Biochemist: The target is a MoaD/ThiS family protein from a Nitrososphaerales archaeon: MIKVKAYGHLAKALGKAELEIDKSEIKVKDILALITSSDTNKSRFSPLTVLIAINGVEISALNREDTIVKSGDELTLIPITHGG

The starting antibody Fv, numbered sequentially along each chain, is: VH: EVQLQESGPGLVKPSETLSLTCTVSGDSIGVILWNWIRQPPGRALEWMGYILYSGITSYSLSLRSRITISRDTSKNQYSLRLSSVTAADTAMYYCALFYVKQIALAYWGQGTTVTVSS VL: DIVLTQSPSSLSASVGDRVTITCRASESIDDPFAGAVHWFQQKPGKAPKLLIYLNNKLASGVPSRFSGSGSGTDFTLTISSLQPEDFATYYCQQSYDSLLTFGQGTKLEIK

The two are predicted to dock like this:
């Protein structure tokens, strides 16, 4: 299971602060697609408006949206810019 | 353990640019936002802005037109530039680190005073 | 833009008193799942120190007489039995959005 933690207004937008993804591996961009249920949330969960970290390491230090997240990892989502 | 040290000129002339550097030493694993905060004498803390590892910045609305935050990863430093200063910019300036574990500003520098005066 | 308004702006209290400080947000920052409000203590001439994070979590090394609570627009810092070292200025701060705004502060003075 991959754990996703959302903070600030992102948790409110999702209706929960934590969710689990039952995949052995998946790209960050595909996780973002899974957790947004409509186009309204799409801009709210963009790498331009959300800090995305895997096990405390921000994805720009990895492979950005193409970074592979594996079972046992924790993805953290934090709002960073006013926009959307 | 992380240590922060602000440095830069303590006196800046009106209309010039205030420039400060924060040197970060020690283990910064889990730090996700590099922040500047200021506090005018006898007044409240004011968040100014932060920078991410990616170079993306976020600035307070009141300072957005005058502020630039940048970092130099080769020197483990990040910097503040504030243009067109006035006496209202006289303050204690802090650097502070936002950690993923607390989602909060968990570590602060000691601060450095900048006075804007002729 | 989220504005945090603390109440009271200042207060005087005696050692042993129970003290409550409130922080009101200009819009709901109700995150019932994770929290978004943090509390800092600042003594004269020193940098702020994190006390409480994510509404109600105690920072490392902070005495248990400090506690946080609240949701929606109303958040509270409580000191259950005031000690001499607790006379300071207290700030709330939010991380609900990308602007990490502070409240205006509450100065706690010895009576």
């Amino acid at each position: 299971m991959i754990k996703v933690k959302a903070y600030g207004h992102l948790a409110k937008a999702l209706g929960k602060a934590e969710l689990e993804i039952d995949k052995s591996e998946i790209k960050v961009k595909d996780i973002l697609a899974l957790i947004t249920s409509s186009d309204t949330n799409k801009s709210r969960f963009s790498p331009l408006t959300v800090l995305i970290a895997i096990n405390g390491v921000e994805i720009s230090a990895l492979n950005r949206e193409d970074t592979i997240v594996k079972s046992g990892d924790e993805l953290t989502l934090i709002p960073i810019t006013h926009g959307g | 353990e992380v240590q922060l040290q602000e440095s830069g000129p303590g006196l800046v002339k009106p209309s010039e640019t205030l420039s400060l550097t924060c040197t970060v030493s020690g283990d910064s694993i889990g730090v996700i936002l590099w922040n500047w905060i200021r506090q005018p004498p006898g007044r409240a803390l004011e968040w100014m802005g932060y920078i991410l590892y990616s170079g993306i910045t976020s600035y307070s609305l009141s300072l957005r037109s005058r502020i630039t935050i940048s970092r130099d990863t080769s020197k483990n430093q990040y910097s503040l530039r504030l243009s067109s200063v006035t006496a209202a910019d006289t303050a204690m300036y802090y650097c502070a680190l936002f950690y993923v574990k607390q989602i909060a500003l968990a570590y602060w520098g000691q601060g450095t005073t900048v006075t804007v005066s002729s | 833009d989220i504005v945090l308004t603390q109440s009271p702006s200042s207060l005087s209290a005696s050692v042993g008193d129970r003290v409550t400080i409130t922080c009101r947000a200009s819009e709901s920052i109700d995150d019932p799942f994770a929290g978004a409000v943090h509390w800092f203590q600042q003594k004269p001439g020193k940098a702020p120190k994190l006390l409480i994070y994510l509404n109600n979590k105690l920072a490392s090394g902070v005495p248990s007489r400090f506690s946080g609570s609240g949701s929606g627009t109303d958040f509270t810092l409580t000191i259950s039995s005031l000690q001499p070292e607790d006379f300071a200025t207290y700030y709330c701060q939010q991380s609900y959005d990308s602007l990490l705004t502070f409240g205006q502060g509450t100065k706690l003075e010895i009576k």

Structural biologist: All structures and outcomes here are computed by a model, so they are plausible but not experimentally verified.

Biochemist: The first trial is heavy-chain Tyr50→Ala, in CDR-H2. The tyrosine grazes target Pro79, Ile80 and Thr81. What happens without its ring?

Structural biologist: The design ranks about the same, so the start remains the reference, our best so far. Alanine makes no lasting contact, and heavy-chain Leu52 loses target Ile80. The ring probably contributes little.

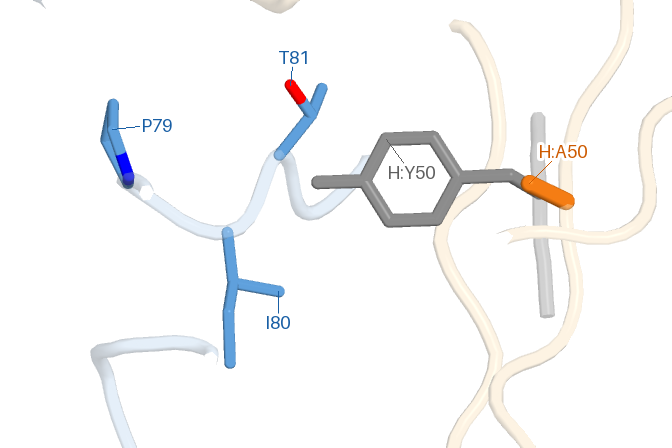
Heavy-chain Tyr50→Ala near target Pro79, Ile80 and Thr81, with the old side chain gray, the new one orange and target residues blue. Here and below, any dashes link polar atoms that lie close in one sampled model; the discussion ignores those that don't recur across predictions.

Biochemist: Light-chain Phe33, in CDR-L1, lies against target Gly15, Lys16 and Ala17. How does Phe33→Ser fare?

Structural biologist: It ranks better and becomes the reference. Serine only brushes target Ala17, while heavy-chain Leu33 gains target Leu51 and light-chain Asp30 reaches target Lys12. Removing the ring may let the antibody settle more comfortably elsewhere.

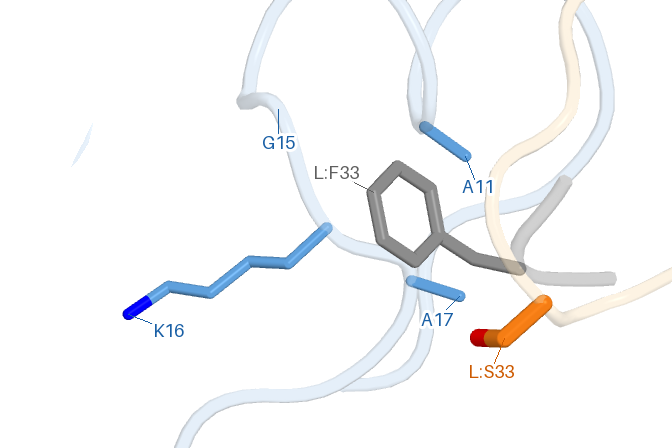
Light-chain Phe33→Ser beside target Gly15, Lys16 and Ala17.

Biochemist: Next door, light-chain Ala34 touches target Tyr7. What about Ala34→Trp?

Structural biologist: That ranks far worse. Tryptophan spreads across target Lys5, Tyr7 and Ala17, and light-chain Ser98 gains a hydrogen bond to the target Thr81 backbone. Despite the added contacts, the large indole is probably hard to accommodate here.

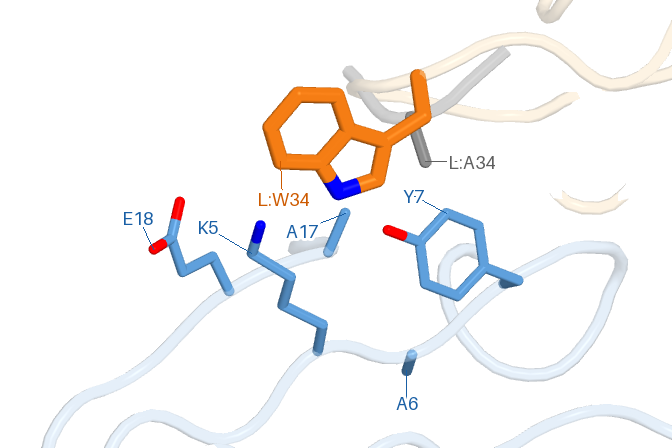
Light-chain Ala34→Trp with target Lys5, Tyr7 and Ala17.

Biochemist: In CDR-H2, heavy-chain Leu52 rests on target Leu51 and Ile80. Does Leu52→Ile matter?

Structural biologist: Yes, it ranks better, and we carry it forward. Isoleucine keeps both partners and adds target Glu58. Heavy-chain Tyr50 gains target Ile80 and heavy-chain Tyr53 gains Glu58, though heavy-chain Leu33 loses Leu51. Branching nearer the backbone seems to fit this largely hydrophobic patch better.

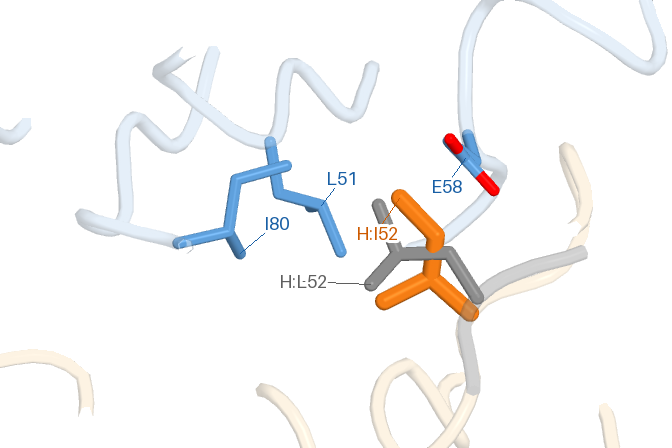
Heavy-chain Leu52→Ile among target Leu51, Glu58 and Ile80.

Biochemist: Heavy-chain Ile103, in CDR-H3, meets target Tyr7 and Ile78. How does Ile103→Phe compare?

Structural biologist: It ranks worse. Phenylalanine keeps both partners. Heavy-chain Tyr50 loses target Ile80, while light-chain Asp31 and Leu99 pick up target Lys12 and His82, respectively. Those shifts suggest the bulkier ring nudges the antibody out of position.

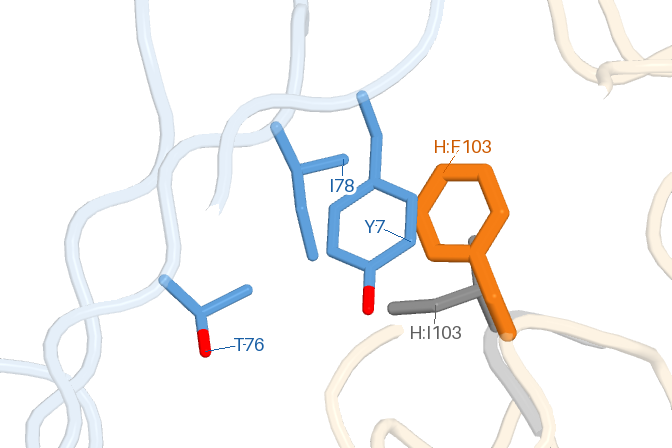
Heavy-chain Ile103→Phe beside target Tyr7 and Ile78.

Biochemist: In CDR-H1, heavy-chain Ile32 contacts target Leu51 and Ile78. What does Ile32→Leu do?

Structural biologist: The design ranks better and takes over as the reference. Leucine touches the same hydrophobic strand residues, and heavy-chain Ile56 gains target Leu48. A better match of shape is plausible, though the contacts alone don't establish why.

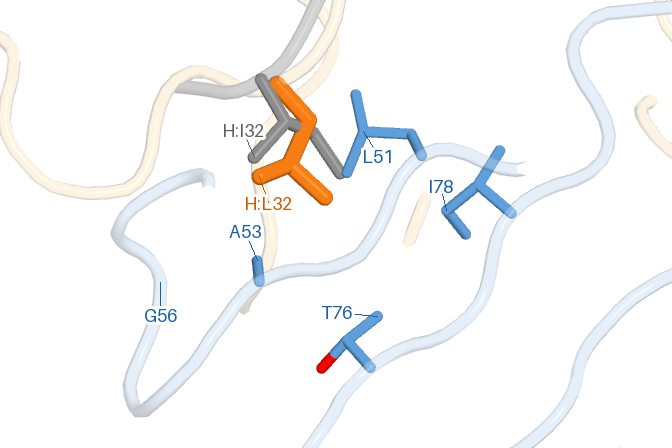
Heavy-chain Ile32→Leu beside target Leu51 and Ile78.

Biochemist: Back to heavy-chain Ile103, against target Tyr7 and Ile78. And Ile103→Val?

Structural biologist: The ranking holds about level, so isoleucine stays. Valine keeps target Tyr7 but no longer reaches Ile78. That contact appears dispensable when the side chain remains compact and hydrophobic.

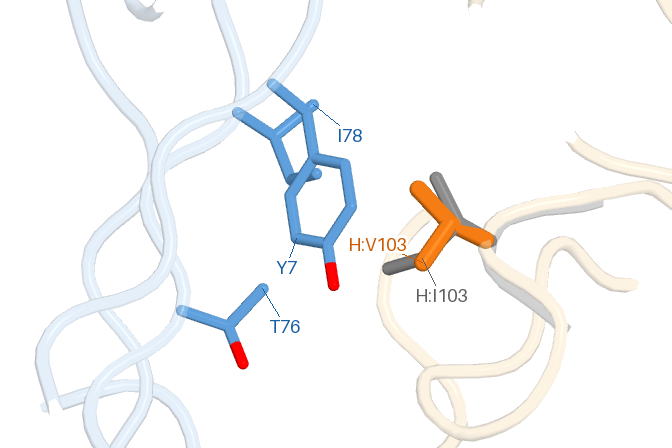
Heavy-chain Ile103→Val near target Tyr7 and Ile78.

Biochemist: Light-chain Asp30, in CDR-L1, only skims target Lys12. What comes of Asp30→Asn?

Structural biologist: It ranks much the same and isn't kept. Asparagine skims the lysine too. Since removing the negative charge changes so little, an important salt bridge here seems unlikely.

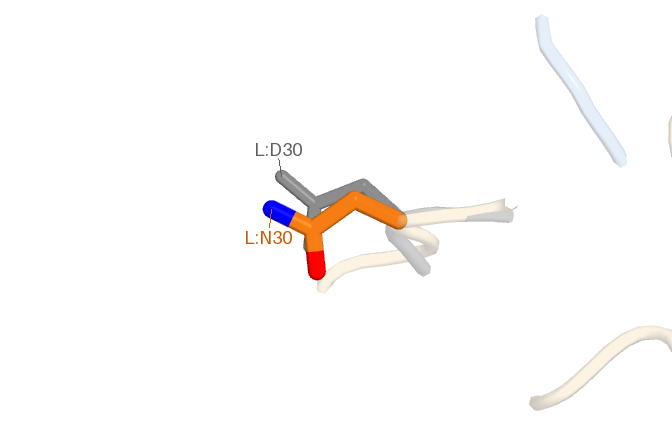
Light-chain Asp30→Asn, with no target residue near enough to draw.

Biochemist: Heavy-chain Ile103 still sits against target Tyr7 and Ile78. How does Ile103→Lys do?

Structural biologist: Worse than the reference. Lysine touches and hydrogen-bonds to target Tyr7 but misses Ile78, and light-chain Ala34 loses Tyr7. Valine also misses Ile78 without penalty, so the likelier problem is a long, charged side chain on a hydrophobic surface.

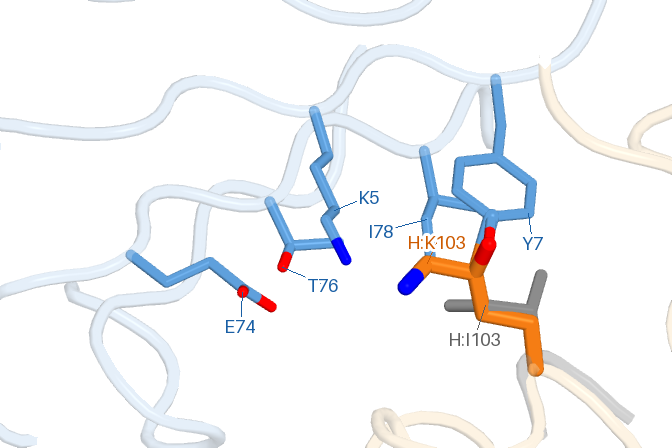
Heavy-chain Ile103→Lys with target Lys5, Tyr7 and Ile78.

Biochemist: In CDR-L3, light-chain Ser98 nestles against target Ile80 and Thr81. What follows from Ser98→Leu?

Structural biologist: The design ranks far worse. Leucine contacts target Ile78, Pro79 and Ile80, leaving Thr81 to light-chain Leu99. Heavy-chain Tyr50 and Ile52 both lose target Ile80, and heavy-chain Ile56 loses Leu48. The larger side chain apparently crowds CDR-H2 away from its partners.

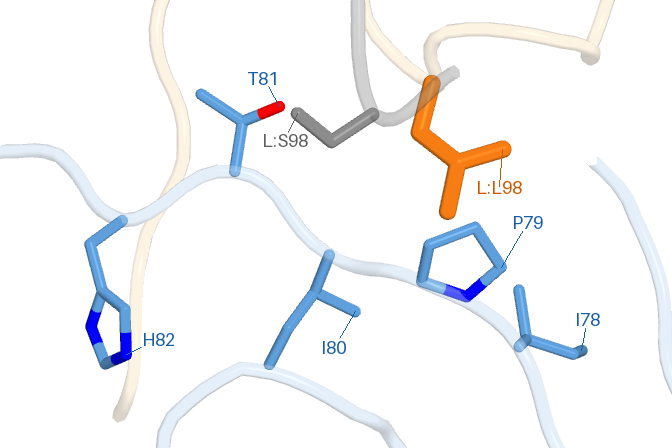
Light-chain Ser98→Leu along target Ile78, Pro79, Ile80 and Thr81.

Biochemist: Heavy-chain Ile52 touches target Leu51, Glu58 and Ile80. What about Ile52→Tyr?

Structural biologist: This substitution ranks far worse. Tyrosine retains those partners and hydrogen-bonds to target Glu58, but heavy-chain Tyr53 and Ser54 lose their backbone hydrogen bonds to that glutamate. The ring probably disrupts the loop's fit, and its own bond doesn't compensate.

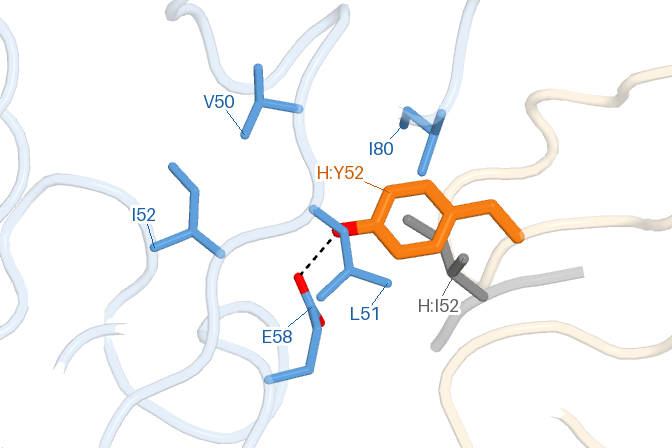
Heavy-chain Ile52→Tyr among target Leu51, Glu58 and Ile80.

Biochemist: Light-chain Tyr96, in CDR-L3, lies over target Gly8 and His9, with a backbone-to-backbone hydrogen bond to His9. Where does Tyr96→Arg land?

Structural biologist: It ranks worse. Arginine finds no stable contact. Hydrogen bonds appear elsewhere, including one from light-chain Asp97 to the target His9 backbone, but heavy-chain Tyr50, Ile56 and Ile103 lose hydrophobic contacts. The flat ring likely steadies the interface in a way flexible arginine cannot.

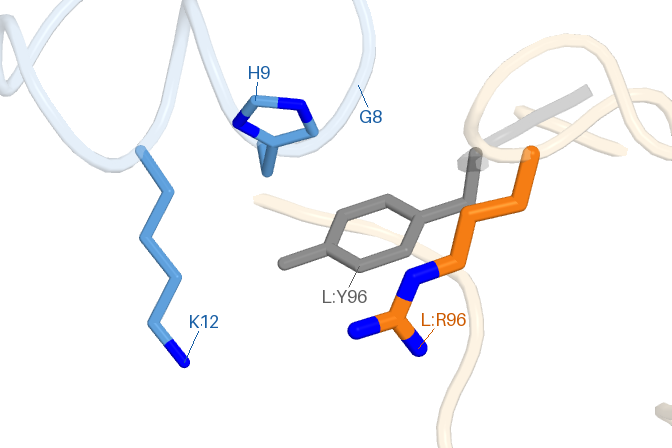
Light-chain Tyr96→Arg near target Gly8, His9 and Lys12.

Biochemist: Heavy-chain Leu32 covers target Leu51 and Ile78. How does Leu32→Ser turn out?

Structural biologist: The design ranks worse. Serine leaves both to hydrogen-bond with target Glu58. Backbone hydrogen bonds disappear between heavy-chain Gly30 and target Gly56, and between heavy-chain Ser54 and Glu58. Serine seems too small and polar to anchor the loop on this patch.

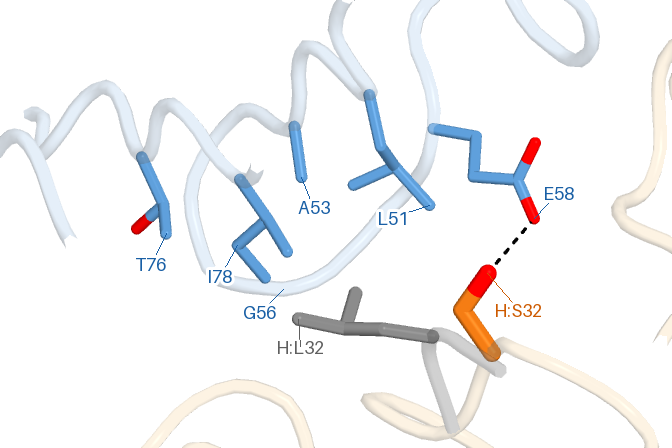
Heavy-chain Leu32→Ser with target Leu51, Glu58 and Ile78.

Biochemist: Heavy-chain Tyr53 contacts target Glu58, Ser60 and Ala61, and its backbone hydrogen-bonds to Glu58. What does Tyr53→Asn bring?

Structural biologist: Little change in rank, so the reference stands. Asparagine touches target Glu58 and hydrogen-bonds to Ser60, while heavy-chain Ile52 loses Glu58. On this more polar surface, the new bond may offset what is lost.

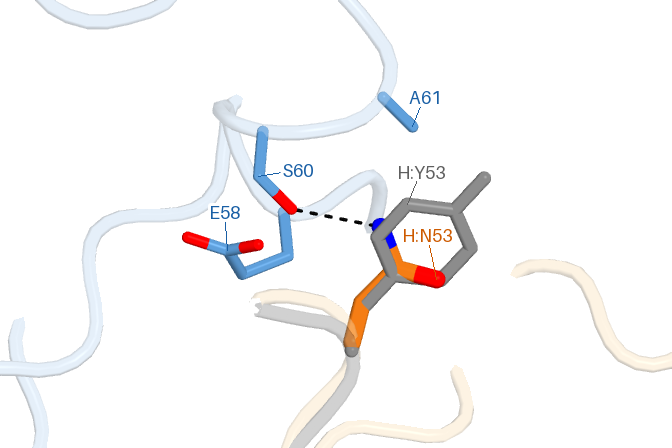
Heavy-chain Tyr53→Asn beside target Glu58, Ser60 and Ala61.

Biochemist: Returning to light-chain Ala34, which touches target Tyr7, how does Ala34→Val compare?

Structural biologist: It ranks about even, and alanine stays. Valine keeps target Tyr7 and adds Ala17. There appears to be room for modest growth, though not for tryptophan, and no clear reward for filling it.

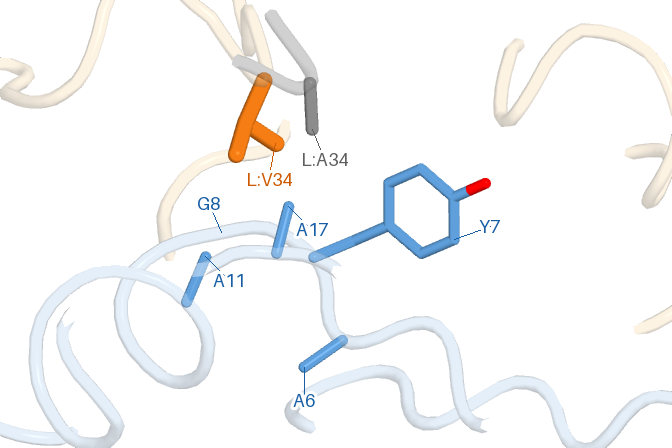
Light-chain Ala34→Val beside target Tyr7 and Ala17.

Biochemist: Heavy-chain Ser54 makes backbone hydrogen bonds with target Glu58 and Ser60. What happens with Ser54→Tyr?

Structural biologist: It ranks worse. Tyrosine leans on target Ser60 but makes neither bond, and heavy-chain Ile52 and Tyr53 lose Glu58. A small residue probably lets this turn approach closely enough to hydrogen-bond.

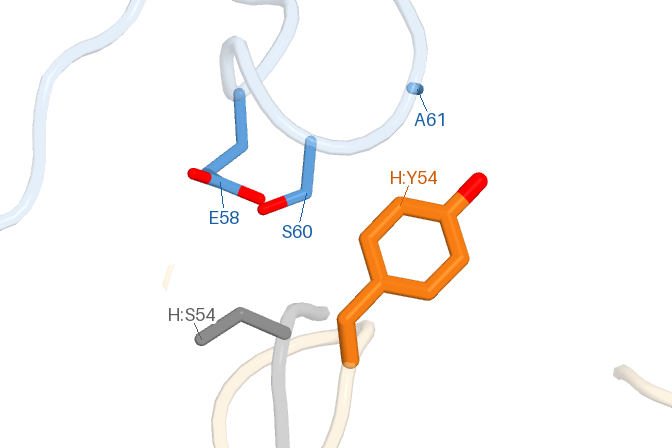
Heavy-chain Ser54→Tyr near target Glu58, Ser60 and Ala61.

Biochemist: And heavy-chain Leu32→Phe, where leucine contacts target Leu51 and Ile78?

Structural biologist: That design ranks far worse. Phenylalanine has no lasting target contact, and heavy-chain Val31 instead meets target Leu51, Gly56 and Val57. Heavy-chain Gly30 and Tyr53 lose their backbone hydrogen bonds to target Gly56 and Glu58, respectively. The ring seems too big for the site, forcing CDR-H1 to rearrange.

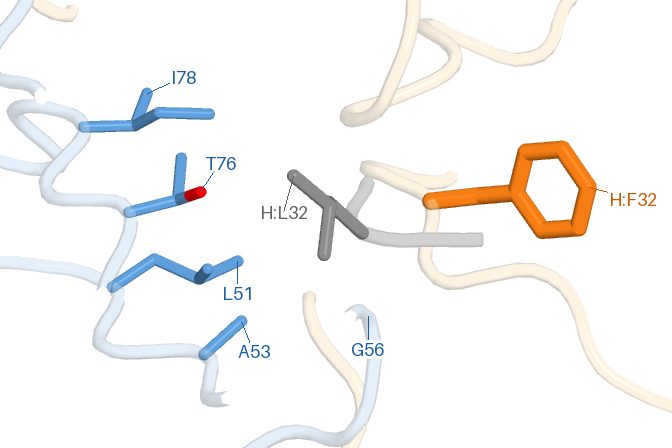
Heavy-chain Leu32→Phe near target Leu51, Gly56 and Ile78.

Biochemist: Which design is best overall?

Structural biologist: The one carrying light-chain Phe33→Ser, heavy-chain Leu52→Ile and heavy-chain Ile32→Leu. It ranks far better than the start, and its interface is predicted with confidence.

Its sequence is: VH: EVQLQESGPGLVKPSETLSLTCTVSGDSIGVLLWNWIRQPPGRALEWMGYIIYSGITSYSLSLRSRITISRDTSKNQYSLRLSSVTAADTAMYYCALFYVKQIALAYWGQGTTVTVSS VL: DIVLTQSPSSLSASVGDRVTITCRASESIDDPSAGAVHWFQQKPGKAPKLLIYLNNKLASGVPSRFSGSGSGTDFTLTISSLQPEDFATYYCQQSYDSLLTFGQGTKLEIK

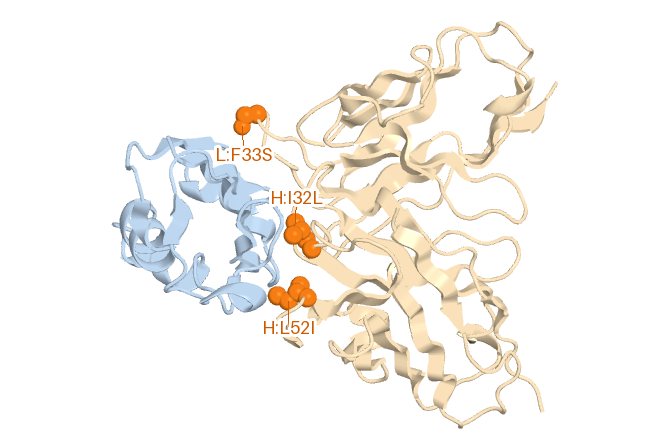
The final complex, with the target pale blue, the binder pale orange and side chains that differ from the start as orange spheres.

Biochemist: So what does this target want from a binder?

Structural biologist: The predictions favor well-fitted aliphatic side chains over target Leu51, Ile78 and Ile80: leucine at heavy-chain 32 and isoleucine at heavy-chain 52. Beside target Tyr7, they favor isoleucine or valine at heavy-chain 103 and alanine or valine at light-chain 34.

Around that core, they favor keeping the backbone hydrogen bonds to target Gly56, Glu58 and Ser60, with serine at heavy-chain 54. Tyrosine suits light-chain 96, over target Gly8 and His9, and serine suits light-chain 33 and 98. Heavy-chain 50 and 53 and light-chain 30 look more forgiving.

They disfavor aromatic bulk at heavy-chain 32, 52, 54 and 103 and light-chain 34, leucine at light-chain 98, and polar or charged replacements on the hydrophobic core. Avoid adding a contact or hydrogen bond that costs neighboring residues their fit.